Side-chain recognition between a minibinder and an RsbRD N-terminal domain protein

The target is a bacterial protein annotated as an RsbT co-antagonist protein RsbRD N-terminal domain-containing protein, and the sequence used here may be a single domain of it. Its binding site is a mostly helical surface, which is paired with an 80-residue minibinder.

Target sequence: MDTTTASRLADQLSQMHKPLCKHVSARLLQAYPELTQALRIEENYSPADRLAQVAVERLNELVRTVLLFELPSIADNELSWAAGVLPRSGVTYQHQSTMVRWFFEEARRLNLTPAELELTYELERHFLDAVDQAYHKSHLN

Starting binder: SLKETKKKVYEDIRAALEEYYGEGMKKEIPTVIKEIEAIFEKHGLPFPYEFVEESEALDTKDEDYKFLVFLSKVVKFLLQ

Here is the predicted structure of the unmutated complex.
């Protein structure tokens, strides 16, 4: 992982986190309205803003932390823990997999250099593999 | 130099995080924060207690998320 490229991408994700995460959240709620109930989102907030706060901003911060420390194992462990807990609340593999895909789709709409763009594909592959392995391991339990 | 000190602190913290996550997050988060504080102290760099306070002030009960926010504040400071 190129340290300069990773740092610049992390800065882009920090600078643009509000519109990026809000757009991903709104798209998720449109496709999966059951997420309002599954995540117990409070009715006195915008559902899209609240889903952004509890899920998509968490993913954004996780991606940034992986980039800044160059430690993909952070994602593996955070997602493995989540896969053991979230299915009981109705958050499925499809919900998490789609959130990751749409997060990186929105990230690639930022004004990225070619190197940053390539890094988003590498990260997306890693995160999708981590989600897949986390849910596979959870079902074996 | 300050830049060299920050790099050593970053490398030691990265090693501690590799252990924490590699062992499956078995330690309590406050224990890991104390280890990070000790790393700052070892190298003579003042520990940024304000990052702990800022992350704890977040309106969430997700302790892992608060820890990630703390970590991103620390690493941004170290890489400046």
């Amino acid at each position: 992982m190129d340290t300069t490229t990773a740092s610049r991408l992390a800065d882009q994700l920090s600078q643009m986190h509000k519109p990026l995460c809000k757009h991903v959240s709104a798209r998720l709620l449109q496709a999966y309205p059951e997420l309002t109930q599954a995540l117990r989102i409070e009715e006195n907030y915008s559902p899209a803003d609240r889903l952004a706060q509890v899920a998509v901003e968490r993913l954004n911060e996780l991606v940034r932390t992986v980039l800044l420390f160059e430690l993909p194992s952070i994602a593996d462990n955070e997602l493995s823990w989540a896969a053991g807990v979230l299915p009981r609340s109705g958050v499925t593999y499809q919900h998490q997999s789609t959130m990751v895909r749409w997060f990186f789709e929105e990230a690639r709409r930022l004004n990225l250099t070619p190197a940053e763009l390539e890094l988003t594909y590498e990260l997306e592959r890693h995160f999708l593999d981590a989600v897949d392995q986390a849910y596979h391991k959870s079902h074996l339990n | 130099s300050l830049k060299e000190t920050k790099k050593k602190v970053y490398e030691d913290i990265r090693a501690a995080l590799e252990e924490y996550y590699g062992e499956g997050m078995k330690k309590e988060i406050p224990t890991v924060i104390k280890e990070i504080e000790a790393i700052f102290e070892k190298h003579g760099l003042p520990f940024p207690y304000e990052f702990v306070e800022e992350s704890e002030a977040l309106d969430t009960k997700d302790e892992d998320y608060k820890f990630l926010v703390f970590l991103s504040k620390v690493v941004k400071f170290l890489l400046q």

The site combines nonpolar target residues, including L62, L68, F69, L71, I74 and W81, with polar and charged ones such as R58, E61, R64, T65, N77 and E78. The binder meets them with helix 1, helix 4 and a few loop residues. All structures and binding outcomes here are computed, not measured. Each trial introduces one or more mutations into the parent, the best design up to that point, and is compared with it.

1. D62R reverses the charge of a binder loop residue that forms a salt bridge with target R58. In the model, it seems that this mutation is highly favorable to binding. The new arginine sits near the like charge of R58, which does not explain a gain. Binder Y65, however, now touches target V54 and E57 and hydrogen bonds to the latter, so the benefit may be indirect. This variant becomes the parent.

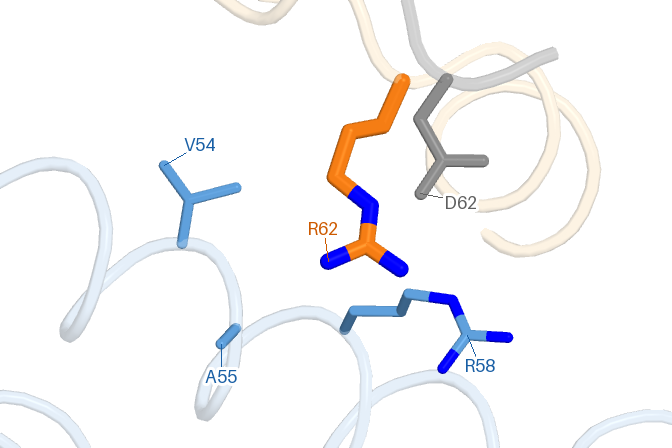
Binder mutation D62R, with the old side chain in gray, the new one in orange and target V54, A55 and R58 in blue. In every panel, a dashed line is a polar contact in that particular model; some don't hold up in repeat predictions, and the text doesn't count them.

2. R14I/L17V alters binder helix 1, where R14 hydrogen bonds to the backbone of target F69 and E70 and lies against target F69 and L71, while L17 also touches F69. Under these mutations, predicted binding is far worse, and the parent is kept. The model cannot place the variant reliably, so its contacts are unknown. Isoleucine cannot make arginine's side-chain hydrogen bonds and valine has less reach than leucine, so either change could be responsible.

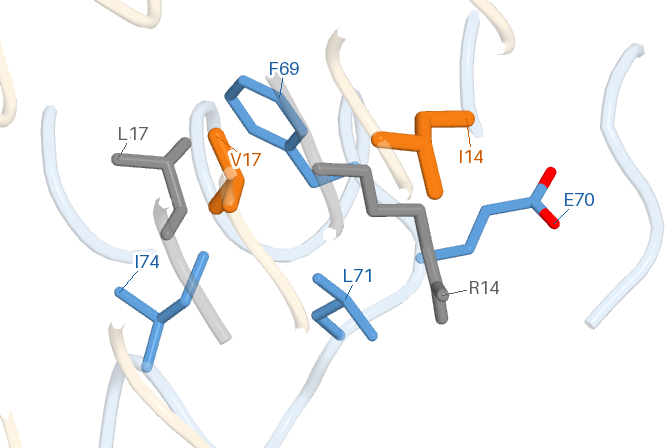
Binder mutations R14I/L17V beside target F69, E70, L71 and I74.

3. Y21F/D64I removes polar groups at two binder positions. Y21 rests on target I74, N77 and E78, while D64 forms a salt bridge with target R58 and lies near E78. Modeling suggests that the binder loses much of its affinity, and the pair is dropped. F21 keeps a backbone hydrogen bond to N77 but packs only against I74, I64 just grazes E78, and binder Y65 loses target V54 and E57. The thinner interface probably explains the loss, though neither mutation is isolated.

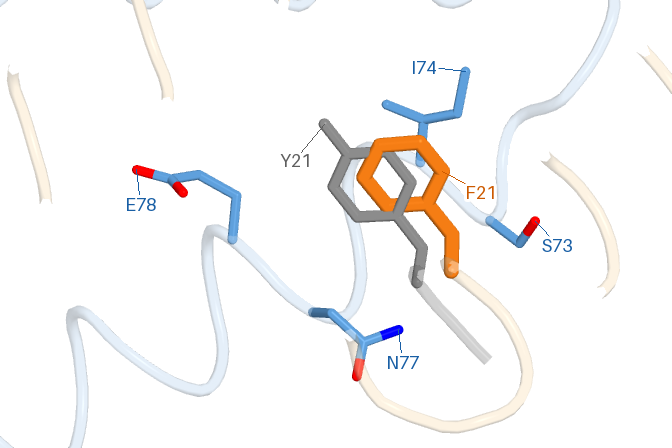
Binder mutation Y21F with target S73, I74, N77 and E78.

4. R14E/M25L replaces the binder arginine that bonds to the backbone of target F69 and E70, along with a loop methionine that touches target N77, E78 and W81. The computed call is greatly weakened binding relative to the parent, which stays in place. No dependable bound arrangement emerges. Glutamate cannot donate hydrogen bonds to backbone carbonyls and may be repelled by E70, although M25L could also contribute.

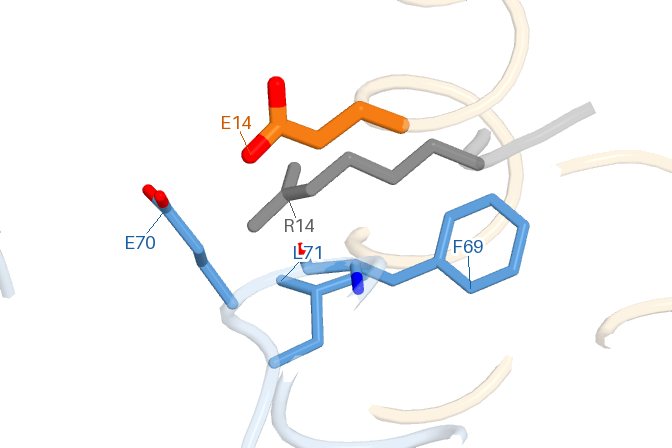
Binder mutation R14E near target F69, E70 and L71.

5. R62D/V75G returns aspartate to the binder loop beside target R58 and removes a helix 4 side chain that contacts target L68 and F69. Placed in the parent, the pair appears favorable to predicted binding, and it is carried forward. The salt bridge to R58 returns, and G75 scarcely reaches the target. Binder Y10 gains packing against target L68, the backbone of binder L68 hydrogen bonds to target T65, and binder Y65 loses its V54 contact and E57 hydrogen bond. Glycine may let the helices settle closer. Since the opposite change at position 62 is favored in trial 1, the salt bridge alone is an unlikely explanation.

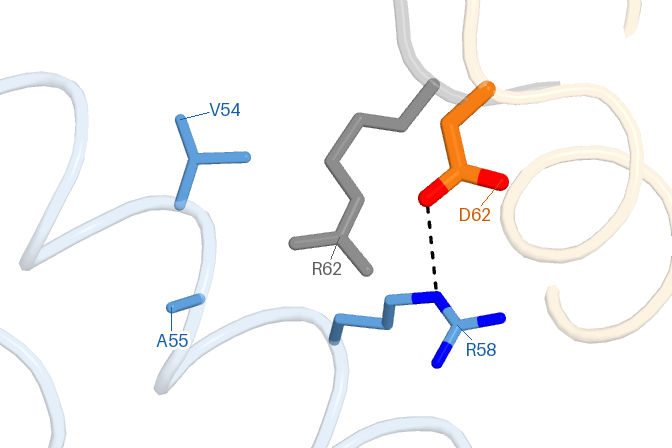
Binder mutation R62D with target V54, A55 and R58.

6. E18Q/D59N converts two binder acids to amides. E18 leans on target L71, and the loop residue D59 has no consistent partner. Under these mutations, modeled binding is essentially unaffected, so the parent remains. Q18 keeps the same contact and N59 only brushes target Q53, suggesting that neither charge matters much in this parent.

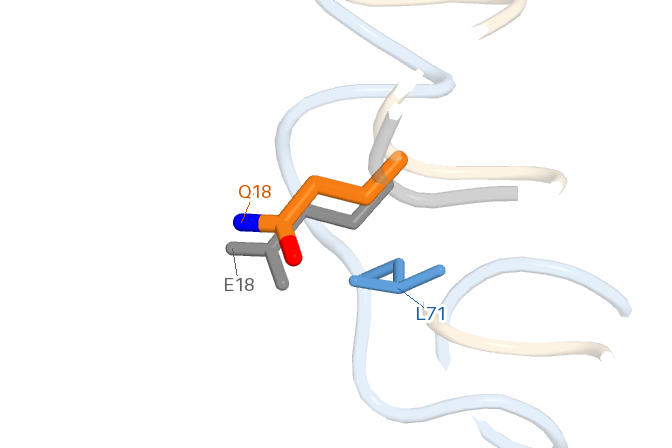
Binder mutation E18Q next to target L71.

7. D64N/V74L changes binder helix 4, where D64 lies near the like charge of target E78 and V74 has marginal contact with target F69. Modeling suggests that the binder retains about the same affinity, and neither change is adopted. N64 only skims target R58, E78 and W81, L74 remains peripheral, and binder M25 gains contact with E78. Removing the negative charge at position 64 apparently achieves little without a firm interaction in its place.

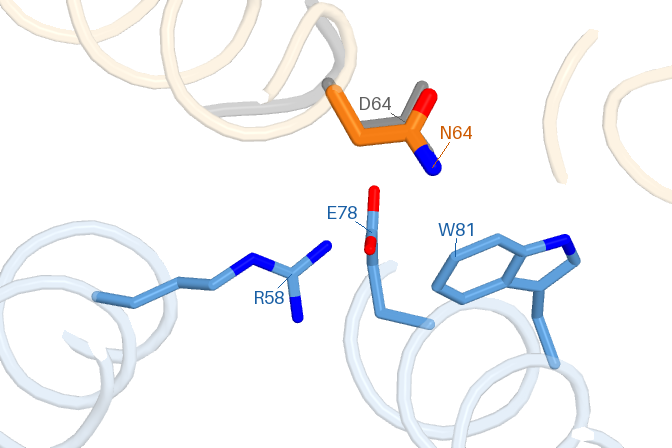
Binder mutation D64N among target R58, E78 and W81.

8. R14F/E18A replaces two binder residues that lie against target L71, of which R14 also bonds to the backbone of target F69 and E70. The prediction is much weaker binding than the parent's, and the variant is set aside. Its position on the target is too uncertain to assign contacts. An aromatic ring offers packing surface but no hydrogen bond donor. Every variant lacking R14 fares badly, which points to the arginine, although each carries a second mutation.

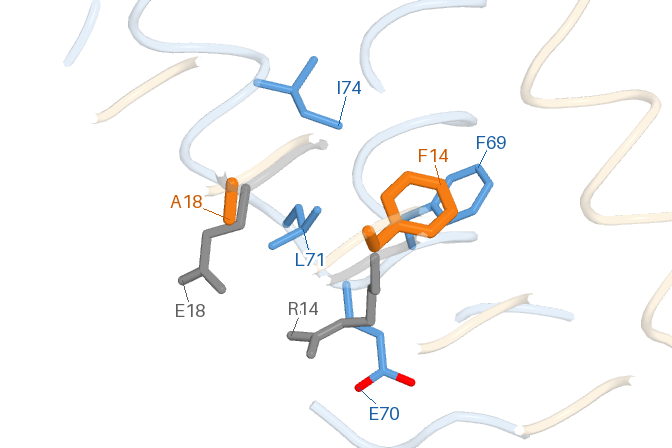
Binder mutations R14F/E18A, laid onto the parent's pose, with target F69, E70, L71 and I74.

9. L71M puts a flexible, unbranched side chain in place of a binder helix 4 leucine that touches target T65. It seems that this mutation is inconsequential for predicted binding, and the leucine stays. M71 contacts target F69 instead, probably trading one packing interaction for another of similar worth.

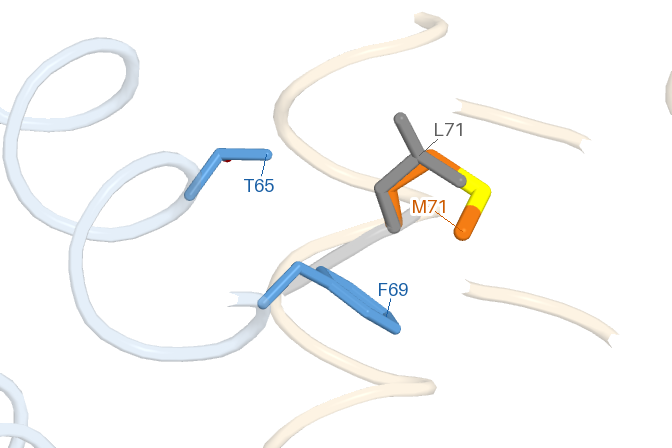
Binder mutation L71M with target T65 and F69.

10. Y65F removes the hydroxyl from a binder ring that lies against target R58 and E61. Under this mutation, computed binding is about the same, and the parent is unchanged. F65 keeps these contacts and adds target E57, while binder M25 reaches target W81. The hydroxyl appears dispensable in this parent, where it makes no hydrogen bond to the target.

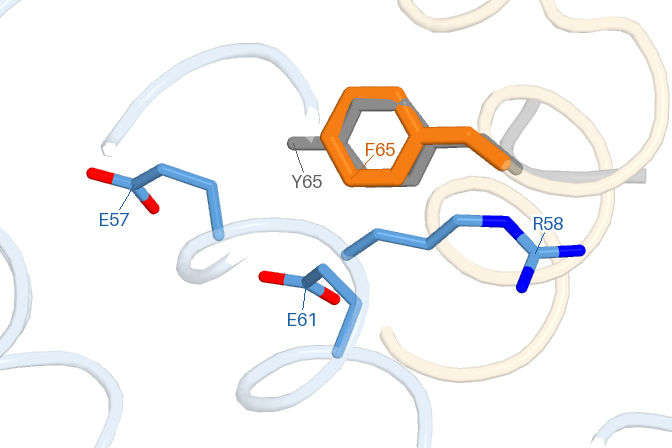
Binder mutation Y65F beside target E57, R58 and E61.

11. Y65F/V74L combines the same change beside target R58 and E61 with enlargement of the binder valine at the fringe of target F69. Modeling suggests that affinity holds roughly level, and the pair is not taken up. F65 packs as the tyrosine does, L74 still hardly meets F69, and binder M25 picks up target E78. The result agrees with the earlier trials containing these conservative mutations.

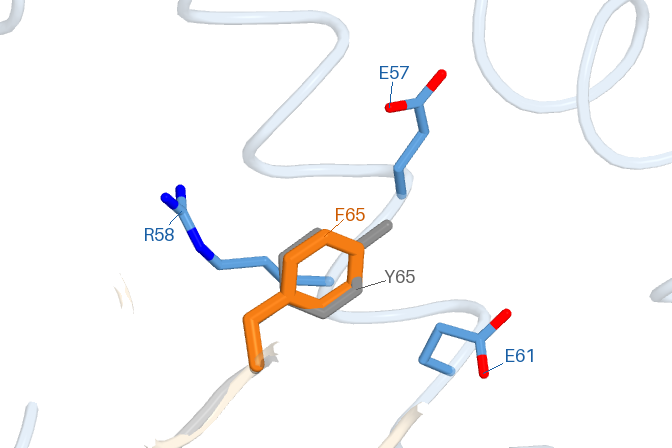
The Y65F mutation of the binder pair Y65F/V74L, with target E57, R58 and E61.

12. Y10S/K76M alters both contacting helices of the binder. Y10 hydrogen bonds to the backbone of target L68 and packs against that residue and F69, whereas K76 lightly touches target D11 and L68. The modeled call is sharply weakened binding, so the parent is retained. S10 has only a glancing contact with F69, while M76 settles against target A10 and D11. Loss of the tyrosine is the likelier cause, since serine is too short to reproduce its interactions, but the mutations are not tested separately.

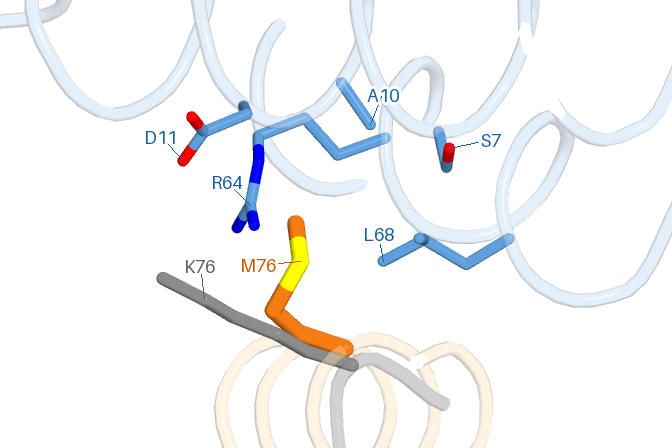
Binder mutation K76M with target S7, A10, D11, R64 and L68.

13. D64H/Y65H places histidines at adjacent binder positions, where D64 faces the like charge of target E78 and Y65 rests on target R58 and E61. In the model the pair appears favorable to binding, and this variant becomes the parent. H64 both packs against and hydrogen bonds to target E78 and W81, while H65 keeps the R58 contact. Elsewhere, binder Y21 hydrogen bonds to E78, binder M25 touches W81, and binder D59 hydrogen bonds to target Y45. A histidine ring can donate and accept hydrogen bonds while offering a flat face, which may supply what isoleucine and asparagine lack at position 64. The gain nonetheless belongs to the pair.

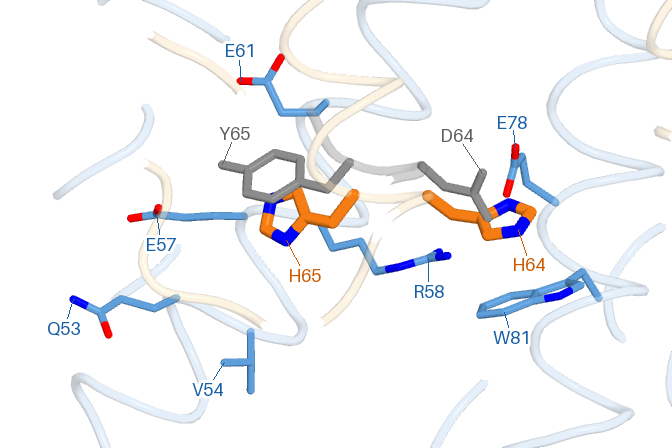
Binder mutations D64H/Y65H with target residues including E57, R58, E61, E78 and W81.

14. S72D adds a charge to binder helix 4, at a serine that hydrogen bonds to target E61 and R64. Under this mutation, binding is expected to be largely unaffected, and the serine is kept. D72 forms a salt bridge with R64 but gives up the bond to E61. Other contacts shift as well, with binder H65 bonding to E61 and binder L68 losing contact with it. The gains and losses plausibly cancel.

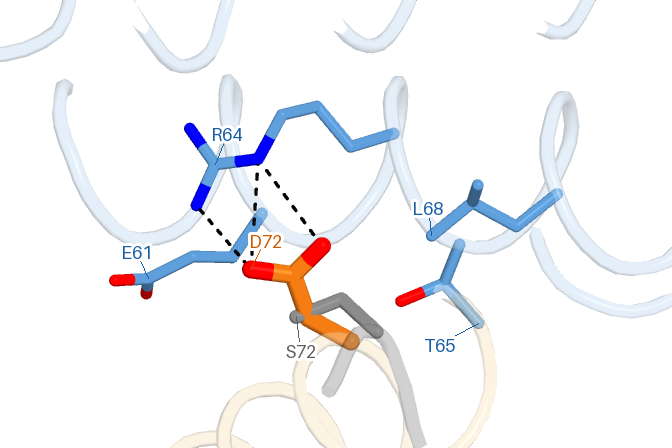
Binder mutation S72D near target E61, R64, T65 and L68.

15. I13Y/Y21R changes binder helix 1, where I13 touches target F69, and Y21 lies across target I74, N77 and E78 with a hydrogen bond to E78. Modeling suggests that the binder loses affinity, and the parent stands. Y13 still meets F69. R21 keeps the backbone bond to N77 but moves onto target S73, leaving the tyrosine's other contacts unfilled, and binder Y10, M25 and L68 each lose some packing. Together with trial 3, this suggests that position 21 benefits from both ring and hydroxyl, though the bulk of Y13 may also interfere.

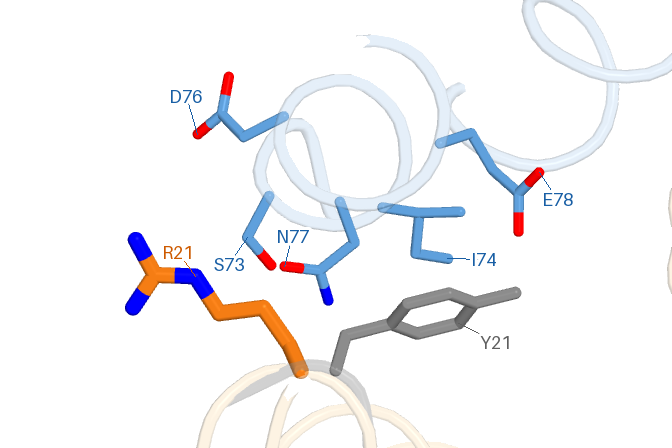
Binder mutation Y21R with target S73, I74, D76, N77 and E78.

16. G75A/F77L adds a methyl group to the binder glycine that barely reaches target L68 and F69, and replaces a phenylalanine with no stable target contact. Predicted binding is about unchanged relative to the parent, which is kept. A75 packs against target L68 and F69, L77 remains unengaged, and binder K76 gains a salt bridge to target D11. Alanine thus seems tolerated, but the added contacts do not explain the lack of a gain.

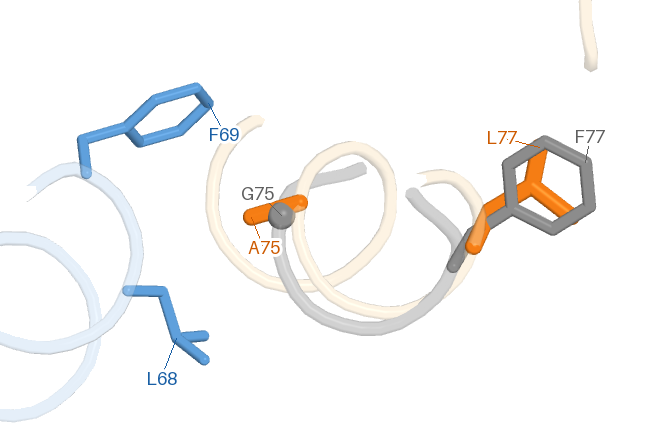
Binder mutations G75A/F77L with target L68 and F69.

17. L17I/H65E changes the branching of a binder residue on target F69 and puts an acid in place of the histidine against target R58. The pair seems unfavorable to modeled binding and is not carried forward. I17 touches target F69, L71 and I74, while E65 lies against R58 without forming a salt bridge. Binder D59 loses its hydrogen bonds to target Y45 and R50. Repulsion from target E57 and E61 may disfavor glutamate, or a beta-branched residue may suit helical position 17 poorly, which would also fit trial 2.

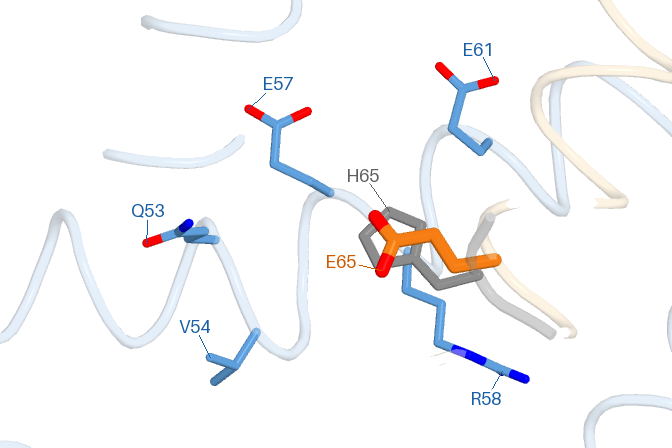
Binder mutation H65E among target Q53, V54, E57, R58 and E61.

18. E18K reverses the charge of the binder residue resting on target L71. Under this mutation, predicted binding is effectively the same, and the parent is retained. K18 preserves the contact, as glutamine does in trial 6, so the interaction probably relies on the aliphatic stem that these side chains share.

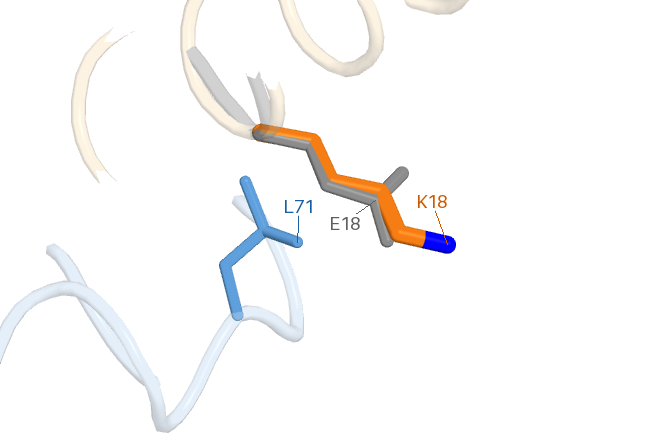
Binder mutation E18K next to target L71.

The best design overall is the variant from trial 13, which differs from the start by D64H/Y65H/V75G. It is predicted to bind far better than the starting binder, and its interface is modeled with confidence.

Final binder: SLKETKKKVYEDIRAALEEYYGEGMKKEIPTVIKEIEAIFEKHGLPFPYEFVEESEALDTKDEHHKFLVFLSKVGKFLLQ

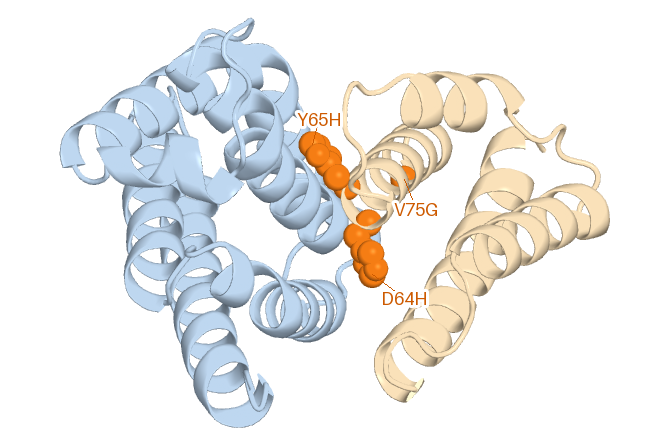
The whole final complex, with the target in pale blue, the binder in pale orange and the side chains that differ from the start as orange spheres.

The predictions favor a binder that surrounds target F69 with nonpolar surface and hydrogen bonds to the neighboring backbone. On binder helix 1, Y10 and R14 supply long side chains with hydrogen bond donors, I13 and L17 supply aliphatic packing, and Y21 covers target I74, N77 and E78. Variants that replace these residues are all predicted to bind worse, although each contains two mutations.

On binder helix 4, the predictions favor the histidine pair at positions 64 and 65, facing target E78, W81 and R58, with nonpolar residues at 68, 69 and 71 along the target helix. They also favor a small residue at binder position 75, at least alongside D62. Binder positions 18, 71, 72 and 74 tolerate the substitutions tried. The changes to avoid, on this evidence, are removing the donors at binder positions 10 and 14, replacing the tyrosine at 21, and possibly introducing beta branching at 17 or an acid at 65. Charge pairing alone is a poor guide, since an added salt bridge need not raise predicted affinity for this target.